# Designing a minibinder against a Bacillales GAF domain

The surface we want to cover belongs to a GAF domain-containing protein from Bacillales. It combines a helical stretch bearing arginines, the loop that follows it, and a largely nonpolar helical patch with a tyrosine.

Here is the target: MKNQPIYNYQREMDKLRTRFHFDFVSMALVQPAEDRFVLTWQYASGNINERYKRIVLHSGKGIAGMVFKTGKPMLIPNVNADIESRDLYNYPIIVAEQLKSLGAIPLWEGTRVMGVLLVGYRKENMLDHKAFASFQEGIGTEFGAFYAKEVSRP

And here is our starting binder, 66 residues long: GMTIPELNRLLRRLIREFLDTGDESLLPQIAAVDAELEARPEATYSGAYVLPDSKGRELIVFVPPE

Computed backbone of the complex, before any changes:
């Protein structure tokens, strides 16, 4: 991203957390690793420890990996009801941050997903379908250097 | 001391043994290996286990990439 403004994503995480009263907000970024991509959580607000920094995910792995692979938002309104305990293995961010309700959206650079924005609560059913739709509408079409919605191709 | 790959292999073996046997005497060993990996700033992970004991307490352990 040559000649792009320097964005303060940490401030943007803090603003989102305050605005929507999220318990946790985090942004994963995509980076190349040999002949594939990895996703790591680069910014967070409301984190209870520093474990999120050590999570490394490939396409299709974890929340960030699934959003990267599909290009589609992901919503889990009730972790305890929607995810079997044995499947929590696949979701280290949920375990590390003790999330009970969460959603994640792709962040686009052109036609590629290059980041993932995750928001969540430590109480069940705080992020339901209506709240998640309101969040997506409230952040609009741009987020820093990224689009928060897929750009239509000519 | 043990290297990060050696700690990772030990951790996975201990977790598998606990899940197979339910032997709660393994939980302190698992916690100690997890703590050593936590103290290594270059250690990463891609998964997590929530390991309950018979008293309803939960040991949370993060595991390396495959």

The binder's second helix and the following loop meet target Arg51, Arg54, Ile55 and Val56, while its strands cover target Tyr89, Pro92, Val95 and Ala96. Nothing here is measured: the structures and effects on binding are a prediction model's guesses, presumably sensible ones.

Each candidate makes substitutions in the best binder so far, which we call the parent, and is compared with it.

## The loop and helix beside the arginines

We begin with Tyr45 to Gly. This loop tyrosine rests against target Arg51, Arg54 and Ile55, hydrogen-bonds to the backbone of Arg51, and pairs its own backbone with target Arg54 and Val56. The predicted effect is strongly negative, and the model cannot place the binder reliably. Glycine probably both removes the packing and loosens the loop.

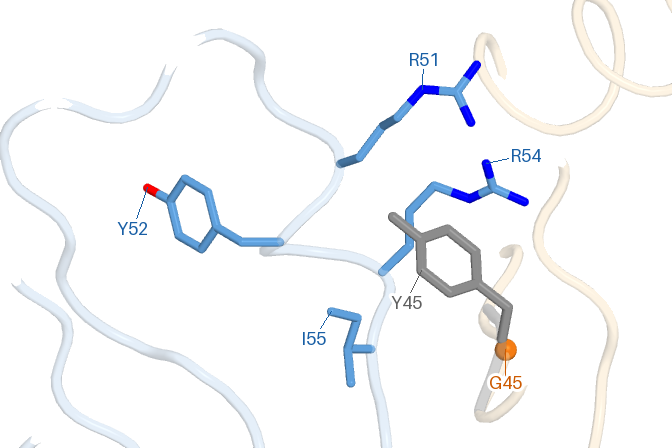
Tyr45 to Gly, with the old side chain gray, the new residue orange, and target Arg51, Tyr52, Arg54 and Ile55 blue. Here and below, any dashes link polar atoms that lie close in one sampled model; the text goes by what most predictions agree on, which may be fewer bonds.

Now take Glu38 to Gln with Phe62 to Leu. Glu38, on the second helix, forms a salt bridge with target Arg51; Phe62, on the second strand, contacts target Arg51, Pro92, Val95 and Ala96. The candidate comes out level in the prediction, so the parent stays. The salt bridge disappears, leucine keeps only Arg51 and Ala96, and binder Tyr45 loses some contacts. New ones from binder Ile60 to target Arg51 and Gln98 may compensate.

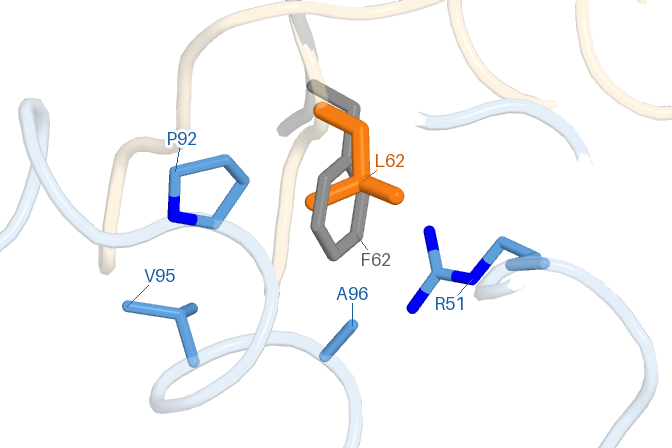
Phe62 to Leu, beside target Arg51, Pro92, Val95 and Ala96.

## The strands over the nonpolar patch

The next candidate combines Glu38 to Gln, Thr44 to Trp, Ala48 to Leu and Val50 to Gly. Glu38 pairs with target Arg51, and Thr44 leans on target Val56. In the first strand, Ala48 bonds backbone to backbone with target Tyr89 and nestles against Pro92 and Val95, while Val50 grazes target Leu88 and Val95. By the model, this one is far less likely to bind, and no dependable pose emerges. Leucine may crowd the patch, but we cannot separate the substitutions.

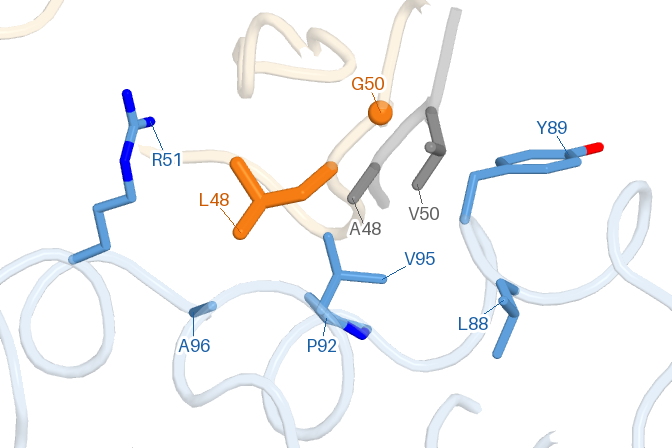
Ala48 to Leu and Val50 to Gly, with target residues including Leu88, Tyr89, Pro92 and Val95.

What about Ser46 to Ala with Ile60 to Pro? Ser46, in the first strand, brushes target Val56, Leu57, Tyr89 and Pro92; Ile60, in the second, sits against target Val95. The pair comes out ahead in the prediction and enters the parent. Ala46 keeps the same light contacts, Pro60 only skims Val95, and binder Leu37 loses a backbone hydrogen bond to target Arg54. These contacts do not explain the gain, and neither substitution can claim it alone.

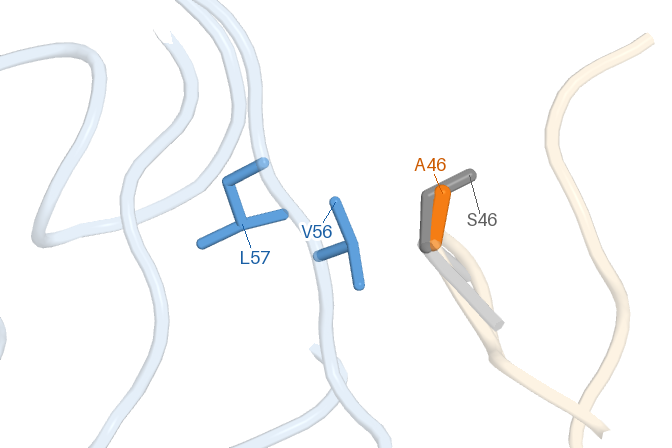
Ser46 to Ala, near target Val56 and Leu57.

From this parent we try Ala48 to Asp, where the alanine bonds to the backbone of target Tyr89 and touches Pro92 and Val95. The candidate falls far behind in the prediction, with no trustworthy placement. The likely trouble is a charge pressed against nonpolar side chains, stripped of its water.

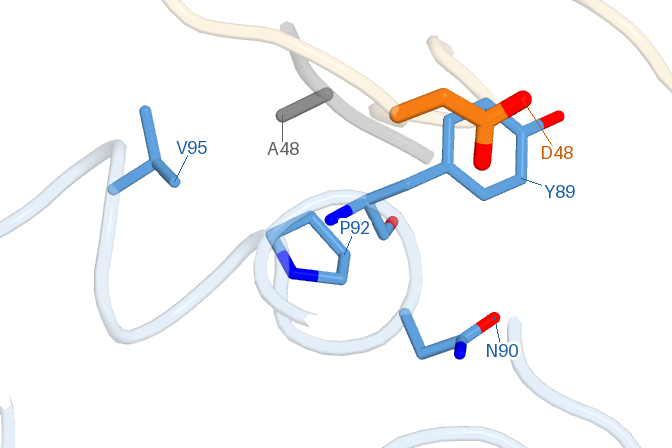
Ala48 to Asp, laid onto the parent's pose beside target Tyr89, Asn90, Pro92 and Val95.

Next door, Tyr49 to Gly replaces a ring that lies against target Tyr89. The predicted effect is negative, and large. Glycine makes only faint contact with target Val95, and binder Phe62 slips off target Pro92. The tyrosine plausibly supplies both aromatic packing and a steadier strand.

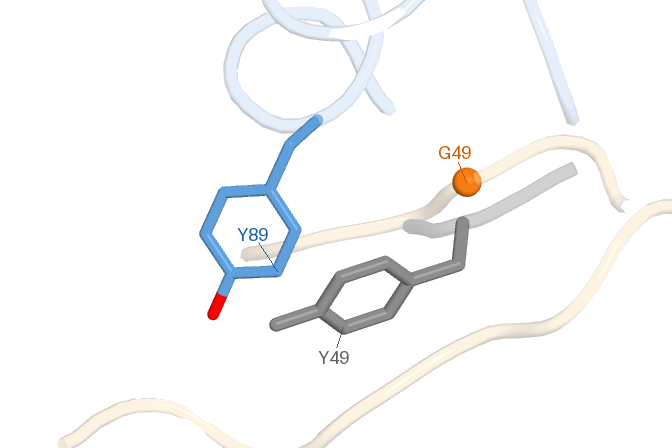
Tyr49 to Gly, beside target Tyr89.

Then comes Ala46 to Met, at the position brushing target Val56, Leu57, Tyr89 and Pro92. By the model, this candidate is less likely to bind. Methionine touches those neighbors just as lightly, so it seems to add bulk without useful packing.

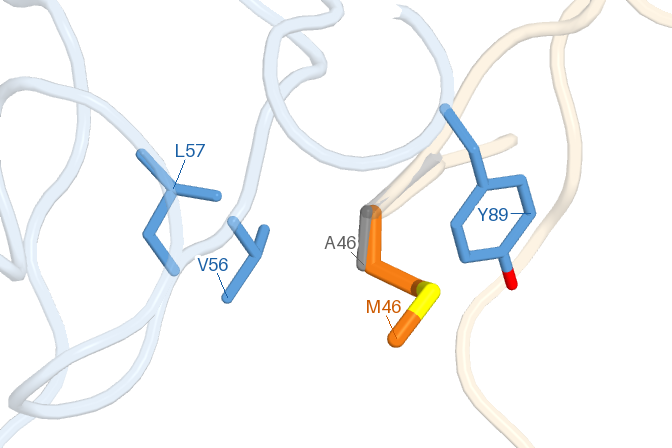
Ala46 to Met, near target Val56, Leu57 and Tyr89.

## The tail and the turn after the second helix

In the binder's tail, Pro65 to Glu changes a residue with no lasting target contact. The predicted effect is positive, and this becomes the parent. Glu65 hydrogen-bonds to target His58, and the backbone of binder Pro41 picks up target Arg54. A carboxylate is a good acceptor for histidine, so the gain may come from extending the interface.

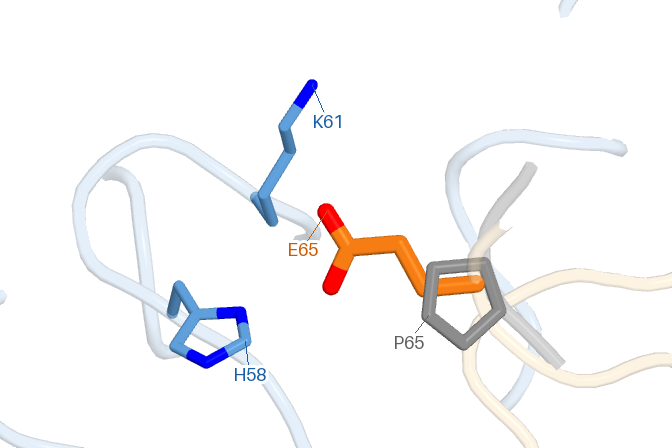
Pro65 to Glu, with target His58 and Lys61.

Arg40 to Lys alters a loop residue whose backbone hydrogen-bonds to target Arg54. The prediction is essentially unchanged, and we keep the parent. Lysine makes the same bond, as we might expect when the main chain does the work.

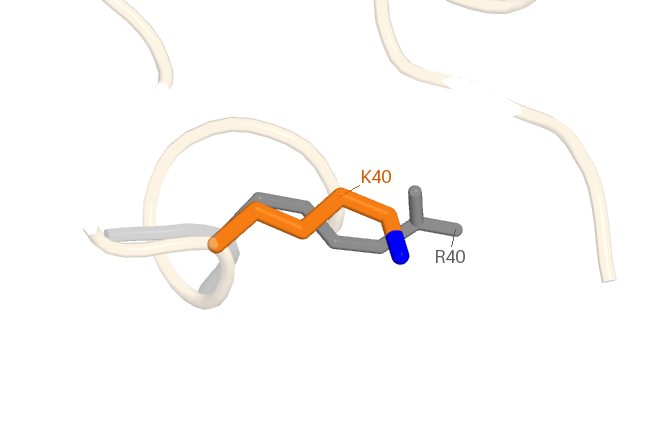
Arg40 to Lys, with no target residue near enough to draw.

Now pair Arg40 to Lys with Phe18 to Tyr, a first-helix position without a regular target partner. This candidate comes out behind in the prediction. Lys40 retains its bond and Tyr18 finds no partner, while the hydrogen bonds from binder Pro41 to target Arg54 and binder Tyr45 to target Arg51 give way to other contacts with Arg54. Since lysine alone is neutral, the added hydroxyl is the suspect, perhaps disturbing the binder's own packing.

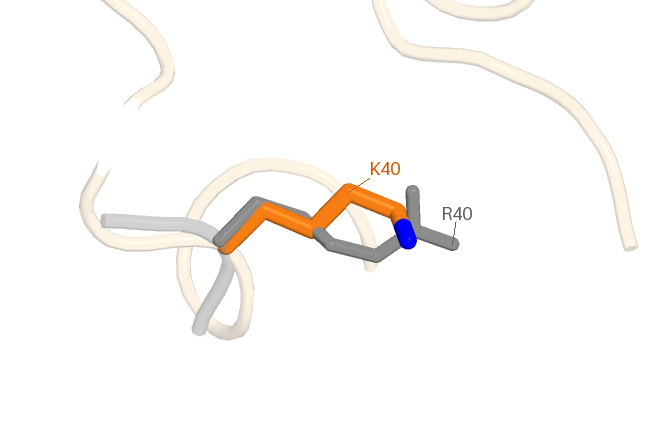
Arg40 to Lys in the candidate carrying Phe18 to Tyr, with no target residue in drawing range.

Another candidate joins Arg40 to Lys with Pro64 to Ser, at a tail proline that grazes target Tyr89. The predicted effect is negative. Lys40 again keeps its backbone bond, while Ser64 has no consistent contact. In this setting, serine may leave the tail too mobile.

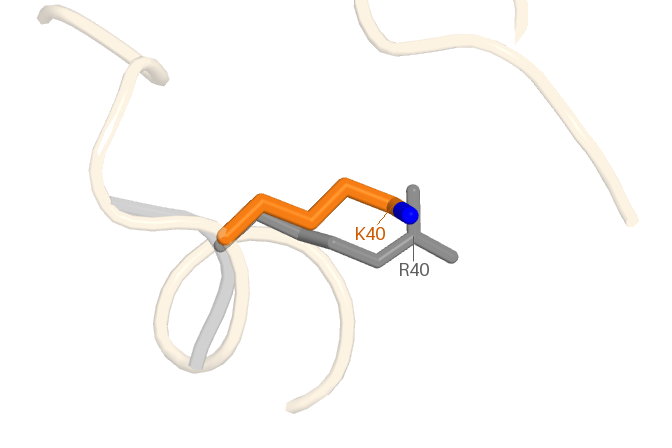
Arg40 to Lys in the candidate carrying Pro64 to Ser, with no target residue close enough to show.

## Across the arginines and the nonpolar patch

Phe62 to Ile returns us to the ring spanning target Arg51, Pro92, Val95 and Ala96. The model makes this candidate less likely to bind. Isoleucine loses Pro92 and Val95, and binder Val63 comes away from target Tyr89. Leucine also loses Pro92 and Val95, yet comes out level in a different background, so shorter reach may not be the whole story. Isoleucine's branching near the backbone could matter too.

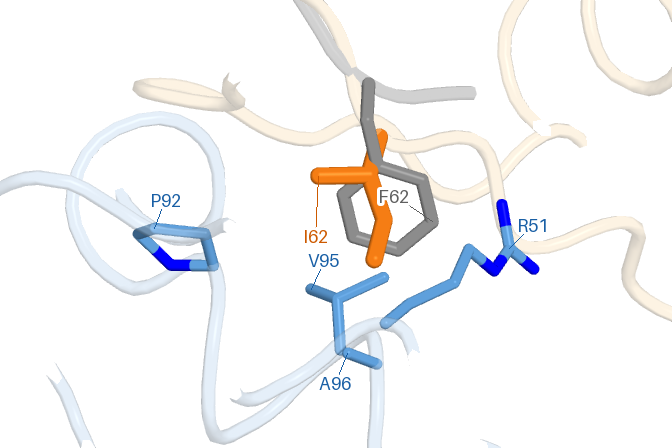
Phe62 to Ile, beside target Arg51, Pro92, Val95 and Ala96.

Consider Arg40 to Gln, Ala46 to Met, Ala48 to Met and Phe62 to Tyr together. Arg40 bonds to target Arg54, Ala46 lightly meets the surface, and Ala48 and Phe62 share target Pro92 and Val95. The candidate lands far behind in the prediction, without a credible bound arrangement. Met46 is already unfavorable alone, and Met48 may add crowding, though the blame cannot be divided.

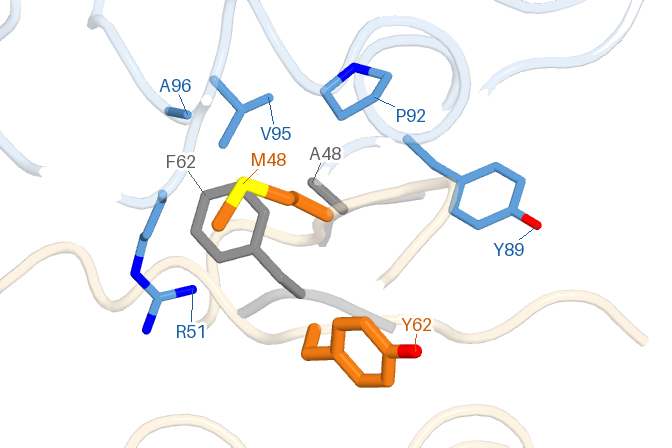
Ala48 to Met and Phe62 to Tyr, with target Arg51, Tyr89, Pro92, Val95 and Ala96.

We turn to Leu37 to His, Arg40 to Lys, Pro41 to Val and Gly47 to Ala. Leu37 skims target Arg54, the backbones of Arg40 and Pro41 bond to it, and Gly47 brushes target Tyr89 and Pro92. The predicted effect is sharply negative, and the binder's position becomes uncertain. These substitutions may together distort the turn or the strand.

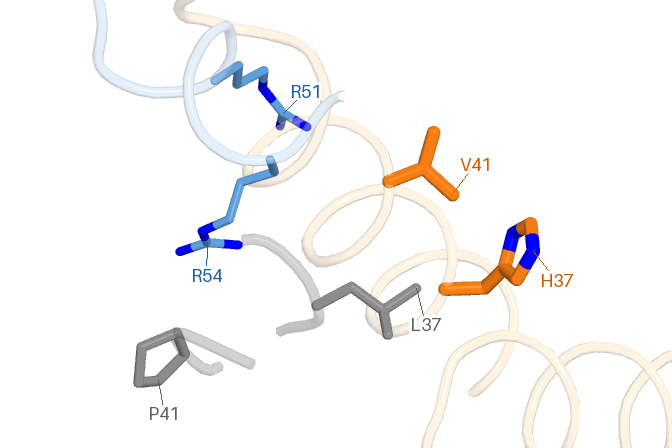
Leu37 to His and Pro41 to Val, laid onto the parent's pose beside target Arg51 and Arg54.

## The periphery and the surroundings of target Tyr89

Now take Gly1 to Asp, Asn8 to Phe, Pro52 to Lys and Pro64 to Ser. The first three, at the chain's start, in the first helix and in the first strand, lack persistent target contacts; Pro64 grazes target Tyr89. By the model, this candidate is more likely to bind, and all four substitutions carry forward.

The new residues add no contacts themselves. Elsewhere, binder Arg12 hydrogen-bonds to target Tyr89, binder Tyr45 settles against target Ile55, and binder Leu37 replaces Pro41 in bonding to target Arg54. A subtle reseating may be responsible. Notice that Ser64 appears in both a losing and a winning combination, so we credit no single substitution.

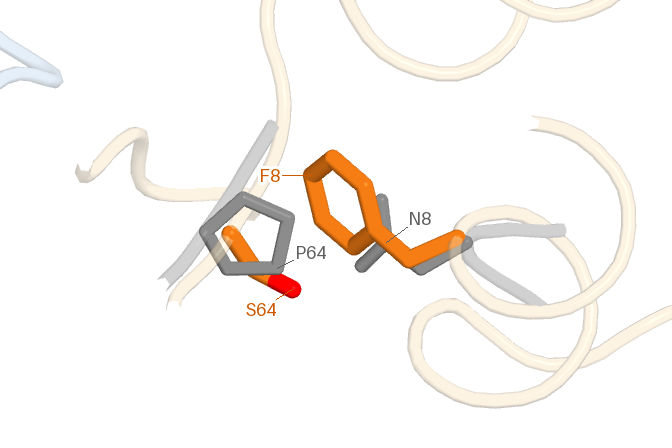
Pro64 to Ser and Asn8 to Phe, with no target residue near enough to draw.

Ala48 to Tyr puts a ring where the alanine meets target Tyr89, Pro92 and Val95. It comes out far behind in the prediction, and the model finds no convincing complex. As with the other replacements here, there is probably too little room for a larger side chain when the two backbones are paired.

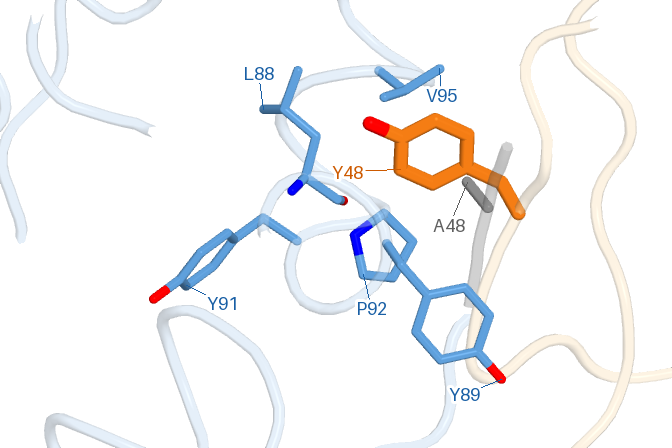
Ala48 to Tyr, among target Leu88, Tyr89, Tyr91, Pro92 and Val95.

## The whole interface

The best design carries Gly1 to Asp, Asn8 to Phe, Ser46 to Ala, Pro52 to Lys, Ile60 to Pro, Pro64 to Ser and Pro65 to Glu. It stands far ahead of the start in the prediction, with a confidently modelled interface.

Its sequence is: DMTIPELFRLLRRLIREFLDTGDESLLPQIAAVDAELEARPEATYAGAYVLKDSKGRELPVFVSEE

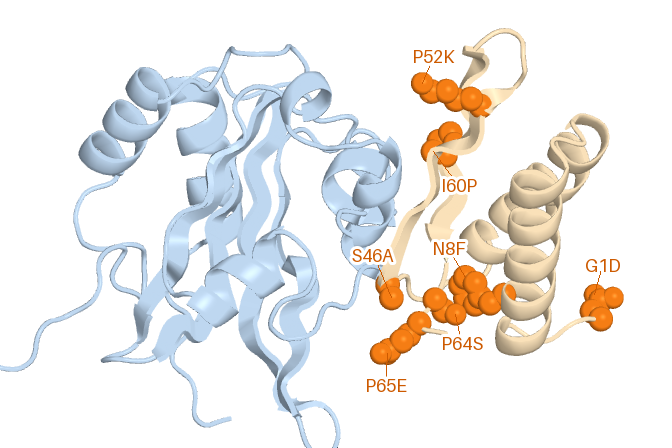
The final complex, with the target pale blue, the binder pale orange, and side chains that differ from the start as orange spheres.

So what does this target want? The predictions favor a small alanine at binder position 48, flanked by aromatic residues: Tyr45 against target Arg51, Arg54 and Ile55, and Tyr49 against target Tyr89. They prefer Phe to Ile at binder position 62, over the nonpolar patch, although Leu is tolerated in one combination.

Around that center, they favor binder Glu65 reaching target His58. In the model, binder Asp34 and Glu38 pair with target Arg51, though the charge on Glu38 may be dispensable, and target Arg54 is held largely by the binder's backbone, with Arg or Lys serving at position 40. What the predictions discourage is glycine at binder positions 45 and 49, methionine at 46, and charge or bulk at 48.